A leucine sits in a proline-rich loop of the target, a ricin B lectin domain-containing protein from Streptomyces, and a 63-residue minibinder lies against it. Every complex described here is a computed model, and every binding outcome is a prediction rather than a measurement.

Target sequence: MSDLQLASGIYIIGAHIGFRTVLTATPHAVQHGRPVIAAPELIPPITQEWLIERATEDLPGQYHLRPAYGPANQYLNYTDENAYVREGNQVAWRIQPTPFGIQIVSDKDLVLRAEHVGGHILLAPEDDTPNEAWTLHRIR

Starting binder: MTAKEILKLFVEKILGKEVTNDPNRDYRVYFEDGKLIQVDKDGKEYIKEISPKDIENMEKLLQ

Structure prediction before any mutation:
Amino acid sequence: MSDLQLASGIYIIGAHIGFRTVLTATPHAVQHGRPVIAAPELIPPITQEWLIERATEDLPGQYHLRPAYGPANQYLNYTDENAYVREGNQVAWRIQPTPFGIQIVSDKDLVLRAEHVGGHILLAPEDDTPNEAWTLHRIR
Amino acid sequence: MTAKEILKLFVEKILGKEVTNDPNRDYRVYFEDGKLIQVDKDGKEYIKEISPKDIENMEKLLQ
Repeated sequence: MSDLQLASGIYIIGAHIGFRTVLTATPHAVQHGRPVIAAPELIPPITQEWLIERATEDLPGQYHLRPAYGPANQYLNYTDENAYVREGNQVAWRIQPTPFGIQIVSDKDLVLRAEHVGGHILLAPEDDTPNEAWTLHRIR
Repeated sequence: MTAKEILKLFVEKILGKEVTNDPNRDYRVYFEDGKLIQVDKDGKEYIKEISPKDIENMEKLLQ
């Protein structure tokens, strides 16, 4: 399977578990950072816009994901098996195609999973369900 | 709590967006008859069905 190459930009990242349900960086930090959840797309989608940039020039297919809202030094990360946005060590995510869209794979080979609308985004072993597939829509 | 109250808290506390149907606001989001309704500055409506199961999951996140 060839590497997916994404243009750097601001994206809406859609889940398959519900109509207009998207990856959302909640605006307020808790213990491990700002929880990342699957939530209904807002108008405007301020907390649901993600800057995707290549993590390094040397390794195609790896990216940093940063919410466009909030401090510019906060990136998609995780604690245990839950997704958060926080400052500090940056995770290089692999973004790879699947039949239903793309998967977002951590440095521990776990994928982002949306279990429920209104739920925390999990890191989980890859399976063949739509819960682990996403769509990317570049808006800028 | 009712579904309406859970959705209001979820949208306000978790998503950080004020729930209102005040026509003087440029952007509005509110819940009516199982639907999350949003209105943009031009008056265009965006409607999403919110199931009882979705409400249950939102309530869990509020804990």

That leucine is the target's Leu42. The binder's Leu15 and Gln38 rest against it, and Gln38 also hydrogen-bonds to the target backbone on either side, at Glu41 and Ile43. Nearby, binder Phe10 covers target Ile37, Ala39 and Gly118, while the binder's second helix runs past target His116 and Val117. Each design below is made from the running best, initially this starting binder, and compared with it. Substitutions always refer to the binder.

## Design 1: Leu61Met

The Leu61Met variant is predicted to be a better binder than the running best. In the second helix, leucine touches target Ile37, whereas methionine reaches Gly119 and His120. A longer, flexible side chain may suit this spot, though the shift need not be what causes the gain. Met61 is carried forward.

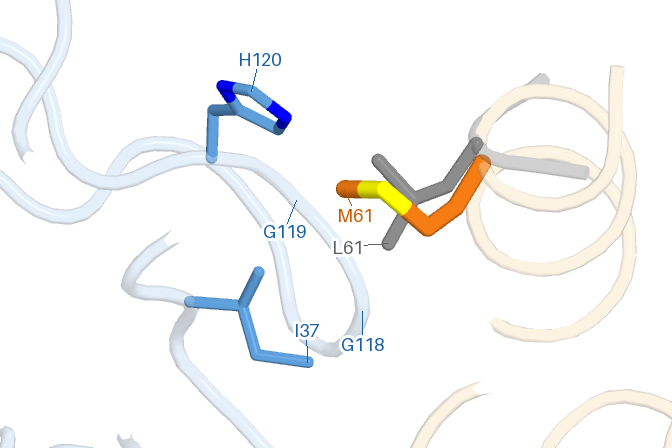
Leu61Met beside target Ile37, Gly118, Gly119 and His120, with the old side chain gray, the new one orange and target residues blue. Throughout, dashed lines are the polar contacts of just the one model drawn; the description keeps to bonds found in a majority of the models.

## Design 2: Lys17Gln

Lys17Gln seems to hurt predicted binding badly. The lysine, in a binder loop, hydrogen-bonds to the backbone of target Ile43. Glutamine only leans on Leu42, and binder Gln38 stops packing against Ile43. Losing the backbone bond probably loosens the hold on the target loop, and Lys17 stays.

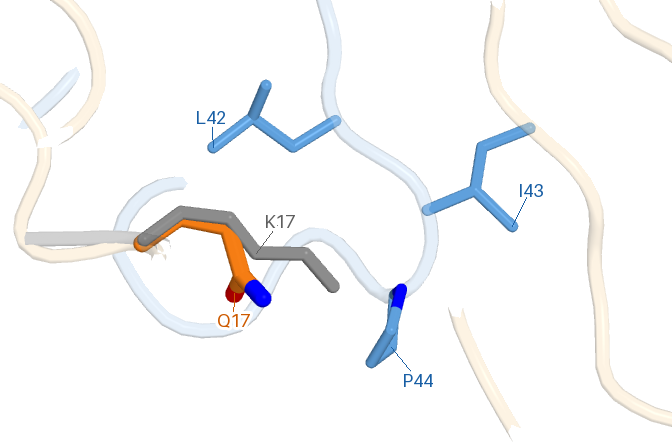
Lys17Gln beside target Leu42, Ile43 and Pro44.

## Design 3: Phe31Tyr and Lys48Gln

For Phe31Tyr with Lys48Gln, the computed verdict is stabilizing for binding. Position 31, in the first strand, has no steady target contact either way. In the third strand, Gln48 keeps lysine's bond to the backbone of target Phe19 and its contact with Pro40, and adds packing against Arg20. Removing a positive charge near arginine plausibly helps, but neither substitution is tested alone. Both are kept.

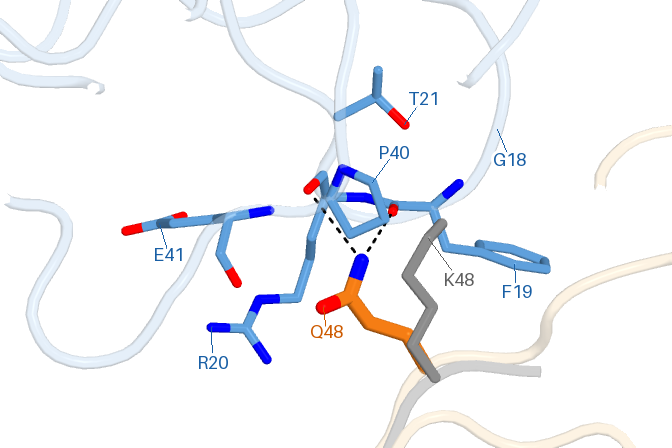
Lys48Gln among target Phe19, Arg20, Thr21 and Pro40.

## Design 4: Lys35Asn

Lys35Asn is modelled as affinity-lowering. Neither residue at this second-strand position makes steady contact with the target. Binder Gln48 loses touch with target Pro40, but the contacts offer no direct explanation. The substitution is dropped.

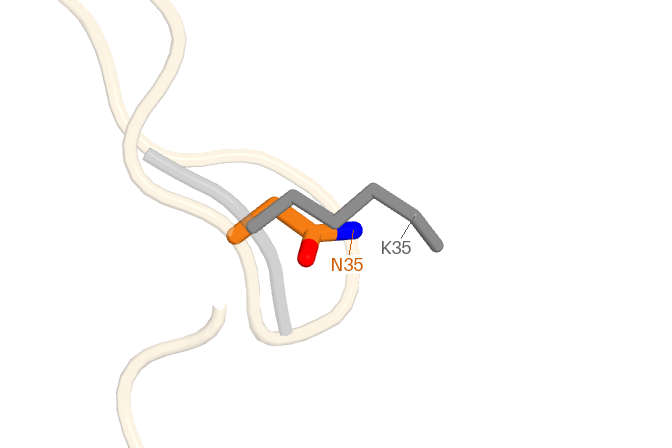
Lys35Asn, with no target residue close enough to be drawn.

## Design 5: Met61Ser

The Met61Ser variant is expected to bind about as well as the running best. Methionine here lies against target Ile37 and His120, while the small serine only grazes Gly118. Giving up that packing costs little, so packing alone does not explain methionine's advantage over leucine. Met61 stays.

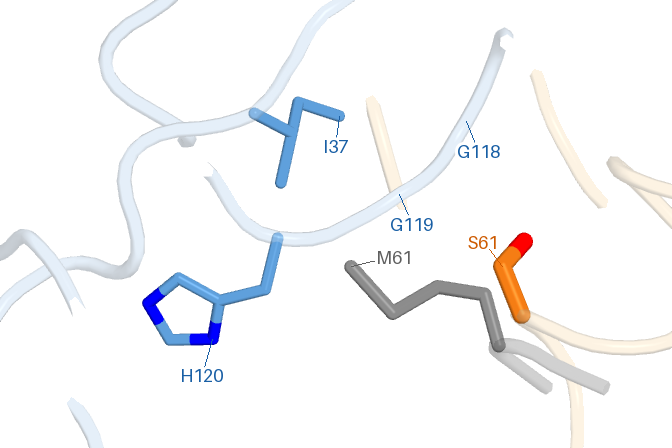
Met61Ser beside target Ile37, Gly118, Gly119 and His120.

## Design 6: Asn57Asp

Asn57Asp appears to do great harm to modelled binding. Both side chains reach from the second helix to target His116, but binder Met61 loses its contact with His120. Since aspartate has nearly the shape of asparagine, the negative charge or the missing amide hydrogen-bond donor is the likely problem. Asn57 stays.

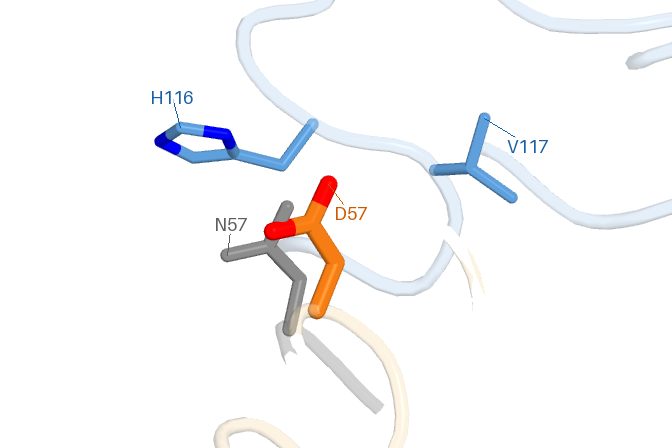
Asn57Asp next to target His116 and Val117.

## Design 7: Lys17Ile and Gln48Lys

For Lys17Ile with Gln48Lys, the predicted verdict is strongly destabilizing for binding. Isoleucine's side chain cannot bond to the backbone of target Ile43 and hardly reaches Leu42, while Lys48 gives up target Arg20. Binder Tyr27 and Gln38 also lose packing on the target loop, although Asn57 gains a bond to His116. Either substitution could contribute, and neither is kept.

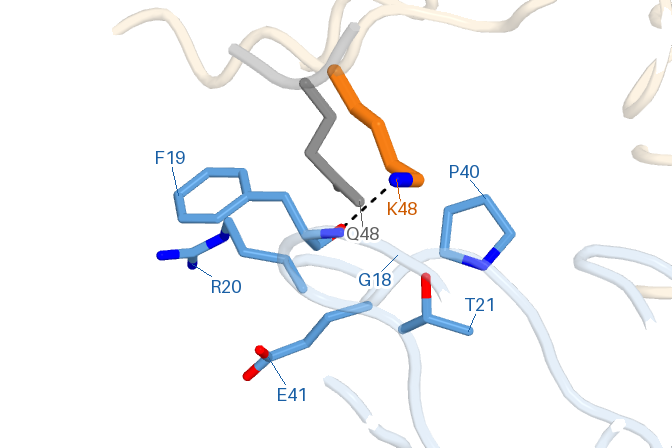
Gln48Lys among target Phe19, Arg20, Thr21 and Pro40.

## Design 8: Phe10Tyr, Ile14Met and Asp54Ile

Together, Phe10Tyr, Ile14Met and Asp54Ile are computed to be sharply affinity-lowering. In the first helix, Tyr10 leaves target Ile37 and Gly118 and bonds to the Pro40 backbone and the target's own Gln48. Met14 fits against target Thr24, Pro27, Leu42 and Thr47, where isoleucine made only glancing contacts. Position 54 stays on target Val117.

Despite these additions, binder Lys17 loses its backbone bond, and Leu15 and Tyr27 lose packing. New contacts apparently need not repay the ones they displace. All three substitutions are dropped.

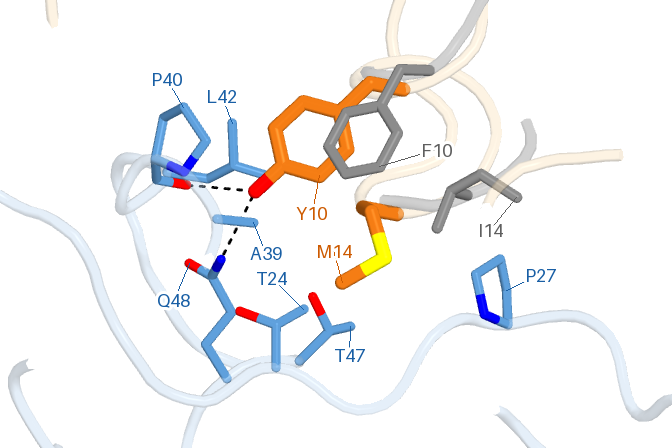
Phe10Tyr and Ile14Met near target Thr24, Pro27, Pro40, Leu42, Thr47 and Gln48, with the old binder laid onto the new pose.

## Design 9: Val11Ile, Lys17Gln and Val29Lys

The variant with Val11Ile, Lys17Gln and Val29Lys is predicted to bind better than the running best. Neither valine has a steady target contact, but Ile11 in the first helix and Lys29 in the first strand both reach target Leu42, as does Gln17. Lys29 bonds to the backbone of target Ile43, as Lys17 did, and Gln17 bonds to that of Pro44. On target Pro40, binder Ile50 replaces Leu36 and Gln48.

Lys17Gln, costly alone, may be acceptable here because the loop's backbone again has partners. All three substitutions are carried forward, with credit belonging to the set.

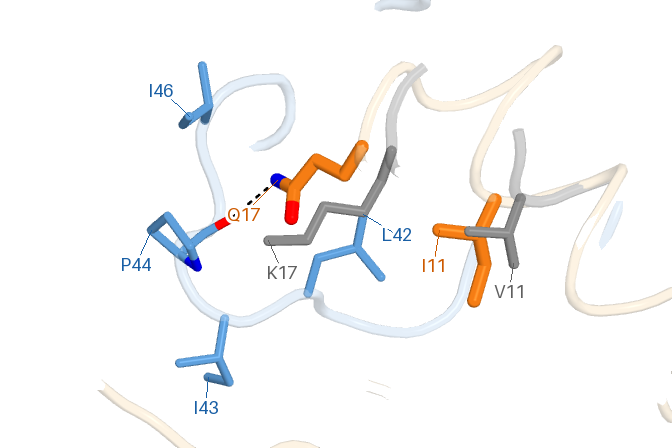
Lys17Gln and Val11Ile beside target Leu42, Ile43, Pro44 and Ile46.

## Design 10: Leu15Lys, Glu49Asp and Asp54Ile

Leu15Lys, Glu49Asp and Asp54Ile together seem to hurt predicted binding severely. The variant cannot be placed reliably, so only the old contacts offer clues: Leu15 covers target Ala39 and Leu42, Glu49 brushes Phe19, and Asp54 meets Val117. A charge on the nonpolar patch under Leu15 is one plausible cause. The running best stands.

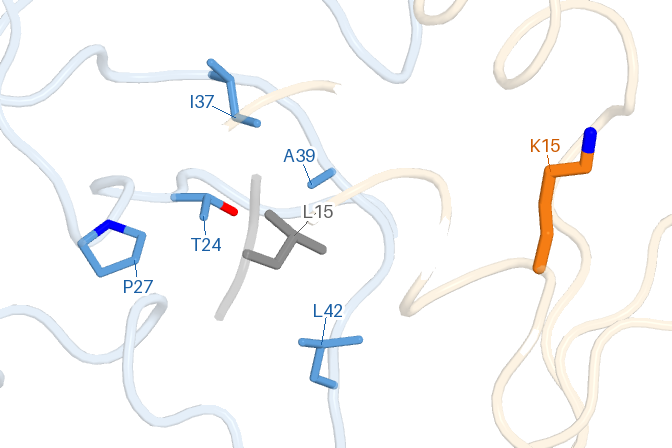
Leu15Lys near target Ile37, Ala39 and Leu42, with the variant laid onto the earlier design's pose.

## Design 11: Lys29Phe, Tyr31Phe and Gln38Phe

For Lys29Phe, Tyr31Phe and Gln38Phe, the modelled effect on binding is heavily destabilizing. No trustworthy arrangement of the complex emerges. Tyr31 has no steady contact to lose, but Lys29 and Gln38 both bond to the target loop's backbone. Phenylalanine side chains cannot do so, which may explain the result. None is kept.

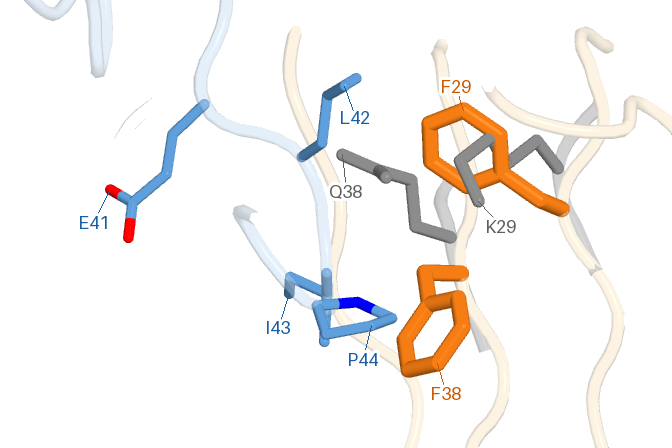
Gln38Phe and Lys29Phe with target Glu41, Leu42, Ile43 and Pro44.

## Design 12: Phe10Leu

Phe10Leu is predicted to be affinity-lowering. The ring spans target Ile37, Ala39 and Gly118, whereas leucine merely skims Pro40. Binder Ile50 and Met58 also come off Pro40, with Met58 moving to Val117, and binder Gln48 loses its bond to Phe19. The broad ring probably helps seat the binder, and Phe10 stays.

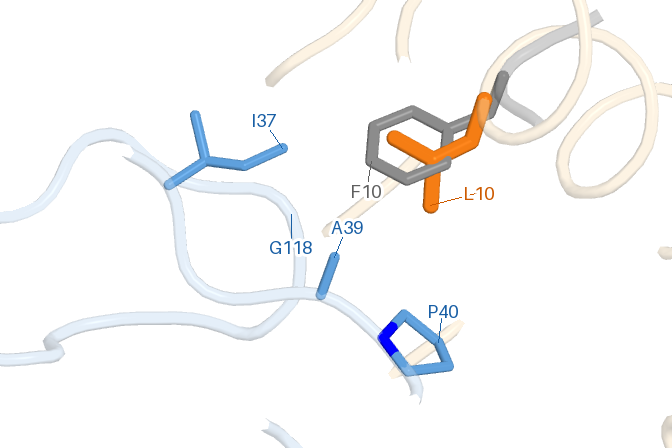
Phe10Leu beside target Ile37, Ala39, Pro40 and Gly118.

## Design 13: Glu49Gly

The Glu49Gly variant is computed to be about as good a binder as the running best. Either residue at this third-strand position scarcely meets target Phe19, so the side chain appears dispensable. Binder Ile11 loses contact with target Leu42 at no evident cost. The running best is unchanged.

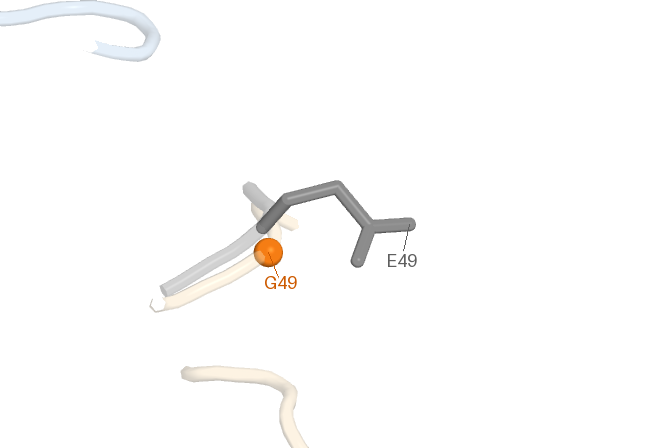
Glu49Gly, with no target residue near enough to be shown.

## Design 14: Gln17Leu and Asn57Tyr

Gln17Leu with Asn57Tyr appears to weaken modelled binding greatly. Leu17 still touches target Leu42 but cannot keep the bond to the Pro44 backbone. Tyr57 extends beyond target His116 onto Gly118 and Gly119, while binder Phe10 and Met61 lose some packing. The missing bond, crowding by the ring, or both may be responsible. The pair is dropped.

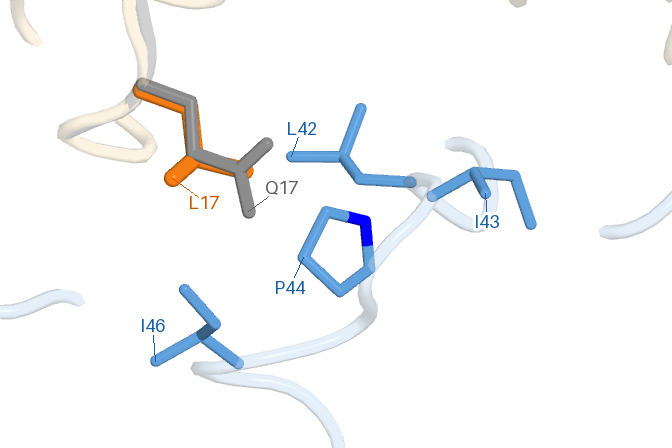
Gln17Leu beside target Leu42, Ile43, Pro44 and Ile46.

## Design 15: Gly16Arg, Leu36Pro and Gln48Ala

For Gly16Arg, Leu36Pro and Gln48Ala, the computed verdict is strongly destabilizing for binding. The variant's placement is too uncertain to give contacts. Beforehand, Gly16 and Leu36 only brush target Pro27 and Pro40, respectively, while Gln48 engages Phe19 and Arg20. Replacing a loop glycine or putting proline in a strand could disturb the binder's fold, and alanine lacks glutamine's reach. None is kept.

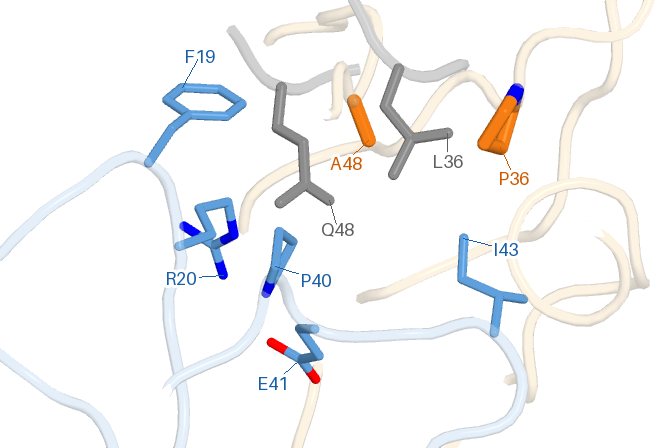
Gln48Ala and Leu36Pro with target Phe19, Arg20 and Pro40.

## Design 16: Lys29Glu, Tyr46Thr and Gln48His

Lys29Glu, Tyr46Thr and Gln48His are jointly modelled as steeply affinity-lowering. Glu29 retains a bond to the backbone of target Ile43, but Thr46 leaves Ile43 for Arg20, and His48 trades Arg20 for Pro40. Binder Gln38 loses its Ile43 bond as Gln17 gains one, and both Gln38 and Ile11 come off target Leu42. A disturbed hold on the loop is a reasonable reading. The running best stands.

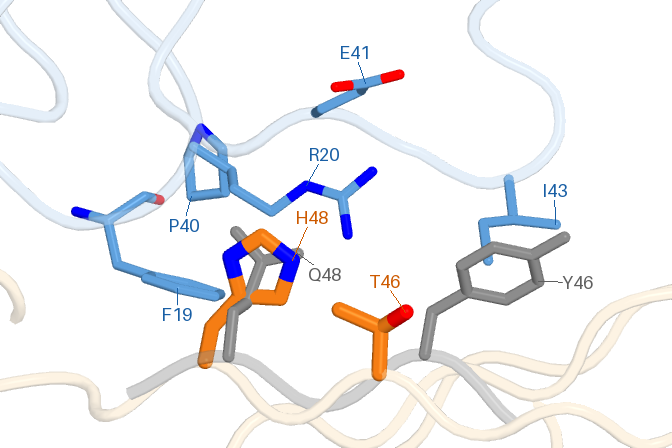
Gln48His and Tyr46Thr beside target Phe19, Arg20, Pro40 and Ile43.

## Design 17: Lys29Phe and Met61Phe

The variant with Lys29Phe and Met61Phe is expected to be a far worse binder than the running best. Phe29 hardly reaches the target loop and makes no bond to Ile43, while binder Gln17 loses its bond to Pro44. Phe61 keeps target Ile37 and His120 but not Gly118 or Gly119. The lost backbone bonds are again suspects, though the two effects cannot be separated. Both substitutions are dropped.

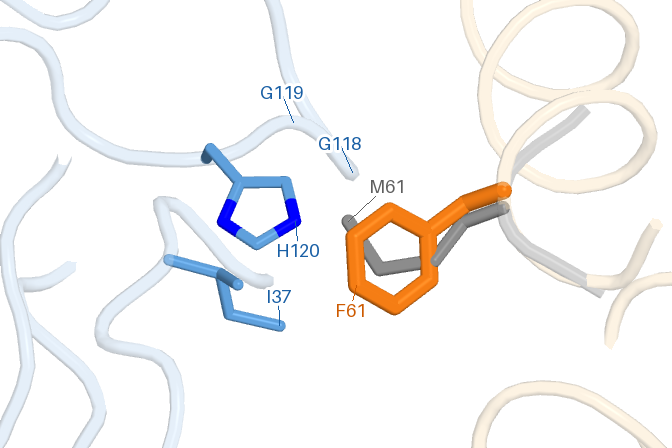
Met61Phe beside target Ile37, Gly118, Gly119 and His120.

## Design 18: Gln48Asp

Gln48Asp seems to matter little for predicted binding. Aspartate gives up the packing and backbone bond at target Phe19, but stays against Arg20 and forms a salt bridge with it. The loss and gain may roughly cancel. The binder keeps Gln48.

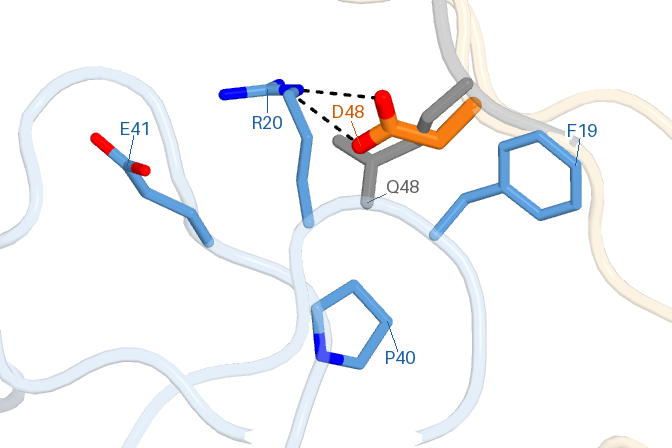
Gln48Asp beside target Phe19, Arg20, Pro40 and Glu41.

## What the predictions favor

The best overall is design 9, which carries Val11Ile, Lys17Gln, Val29Lys, Phe31Tyr, Lys48Gln and Leu61Met. It is predicted to bind far better than the start, with a confidently modelled interface.

Final binder: MTAKEILKLFIEKILGQEVTNDPNRDYRKYYEDGKLIQVDKDGKEYIQEISPKDIENMEKMLQ

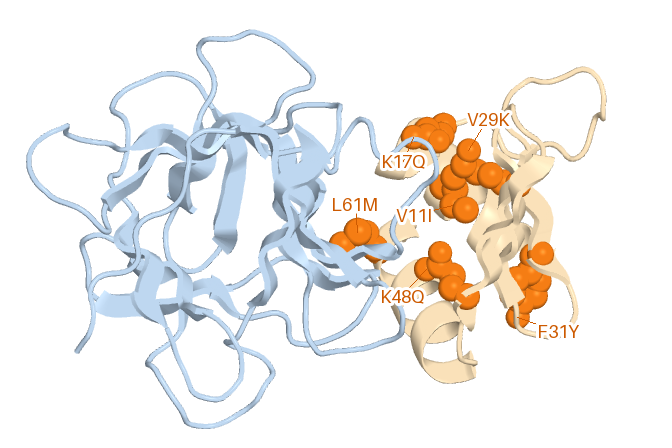
The whole final complex, with the target pale blue, the binder pale orange and side chains that differ from the start as orange spheres.

The predictions favor a binder that surrounds target Leu42 while hydrogen-bonding to the backbone from Glu41 to Pro44. Binder Ile11 and Leu15 supply nonpolar packing, Tyr27 and Tyr46 cover target Ile43, and the long polar side chains of Gln17, Lys29 and Gln38 supply the bonds. Positions 17 and 29 are best considered together.

Elsewhere on the binder, the models prefer phenylalanine at 10, over target Ile37 and Ala39, and neutral asparagine at 57, beside target His116. Position 48 accepts glutamine or aspartate, both of which engage target Arg20. Position 61 does about equally well with methionine or serine, and position 49 tolerates glycine.

The changes to avoid are shrinking Phe10 to leucine, putting aspartate at 57, and removing a bond to the target loop's backbone without replacing it. Hydrophobic residues at 17, 29 or 38, lysine at 15 and proline at 36 also look unfavorable, although that evidence comes only from designs with several substitutions.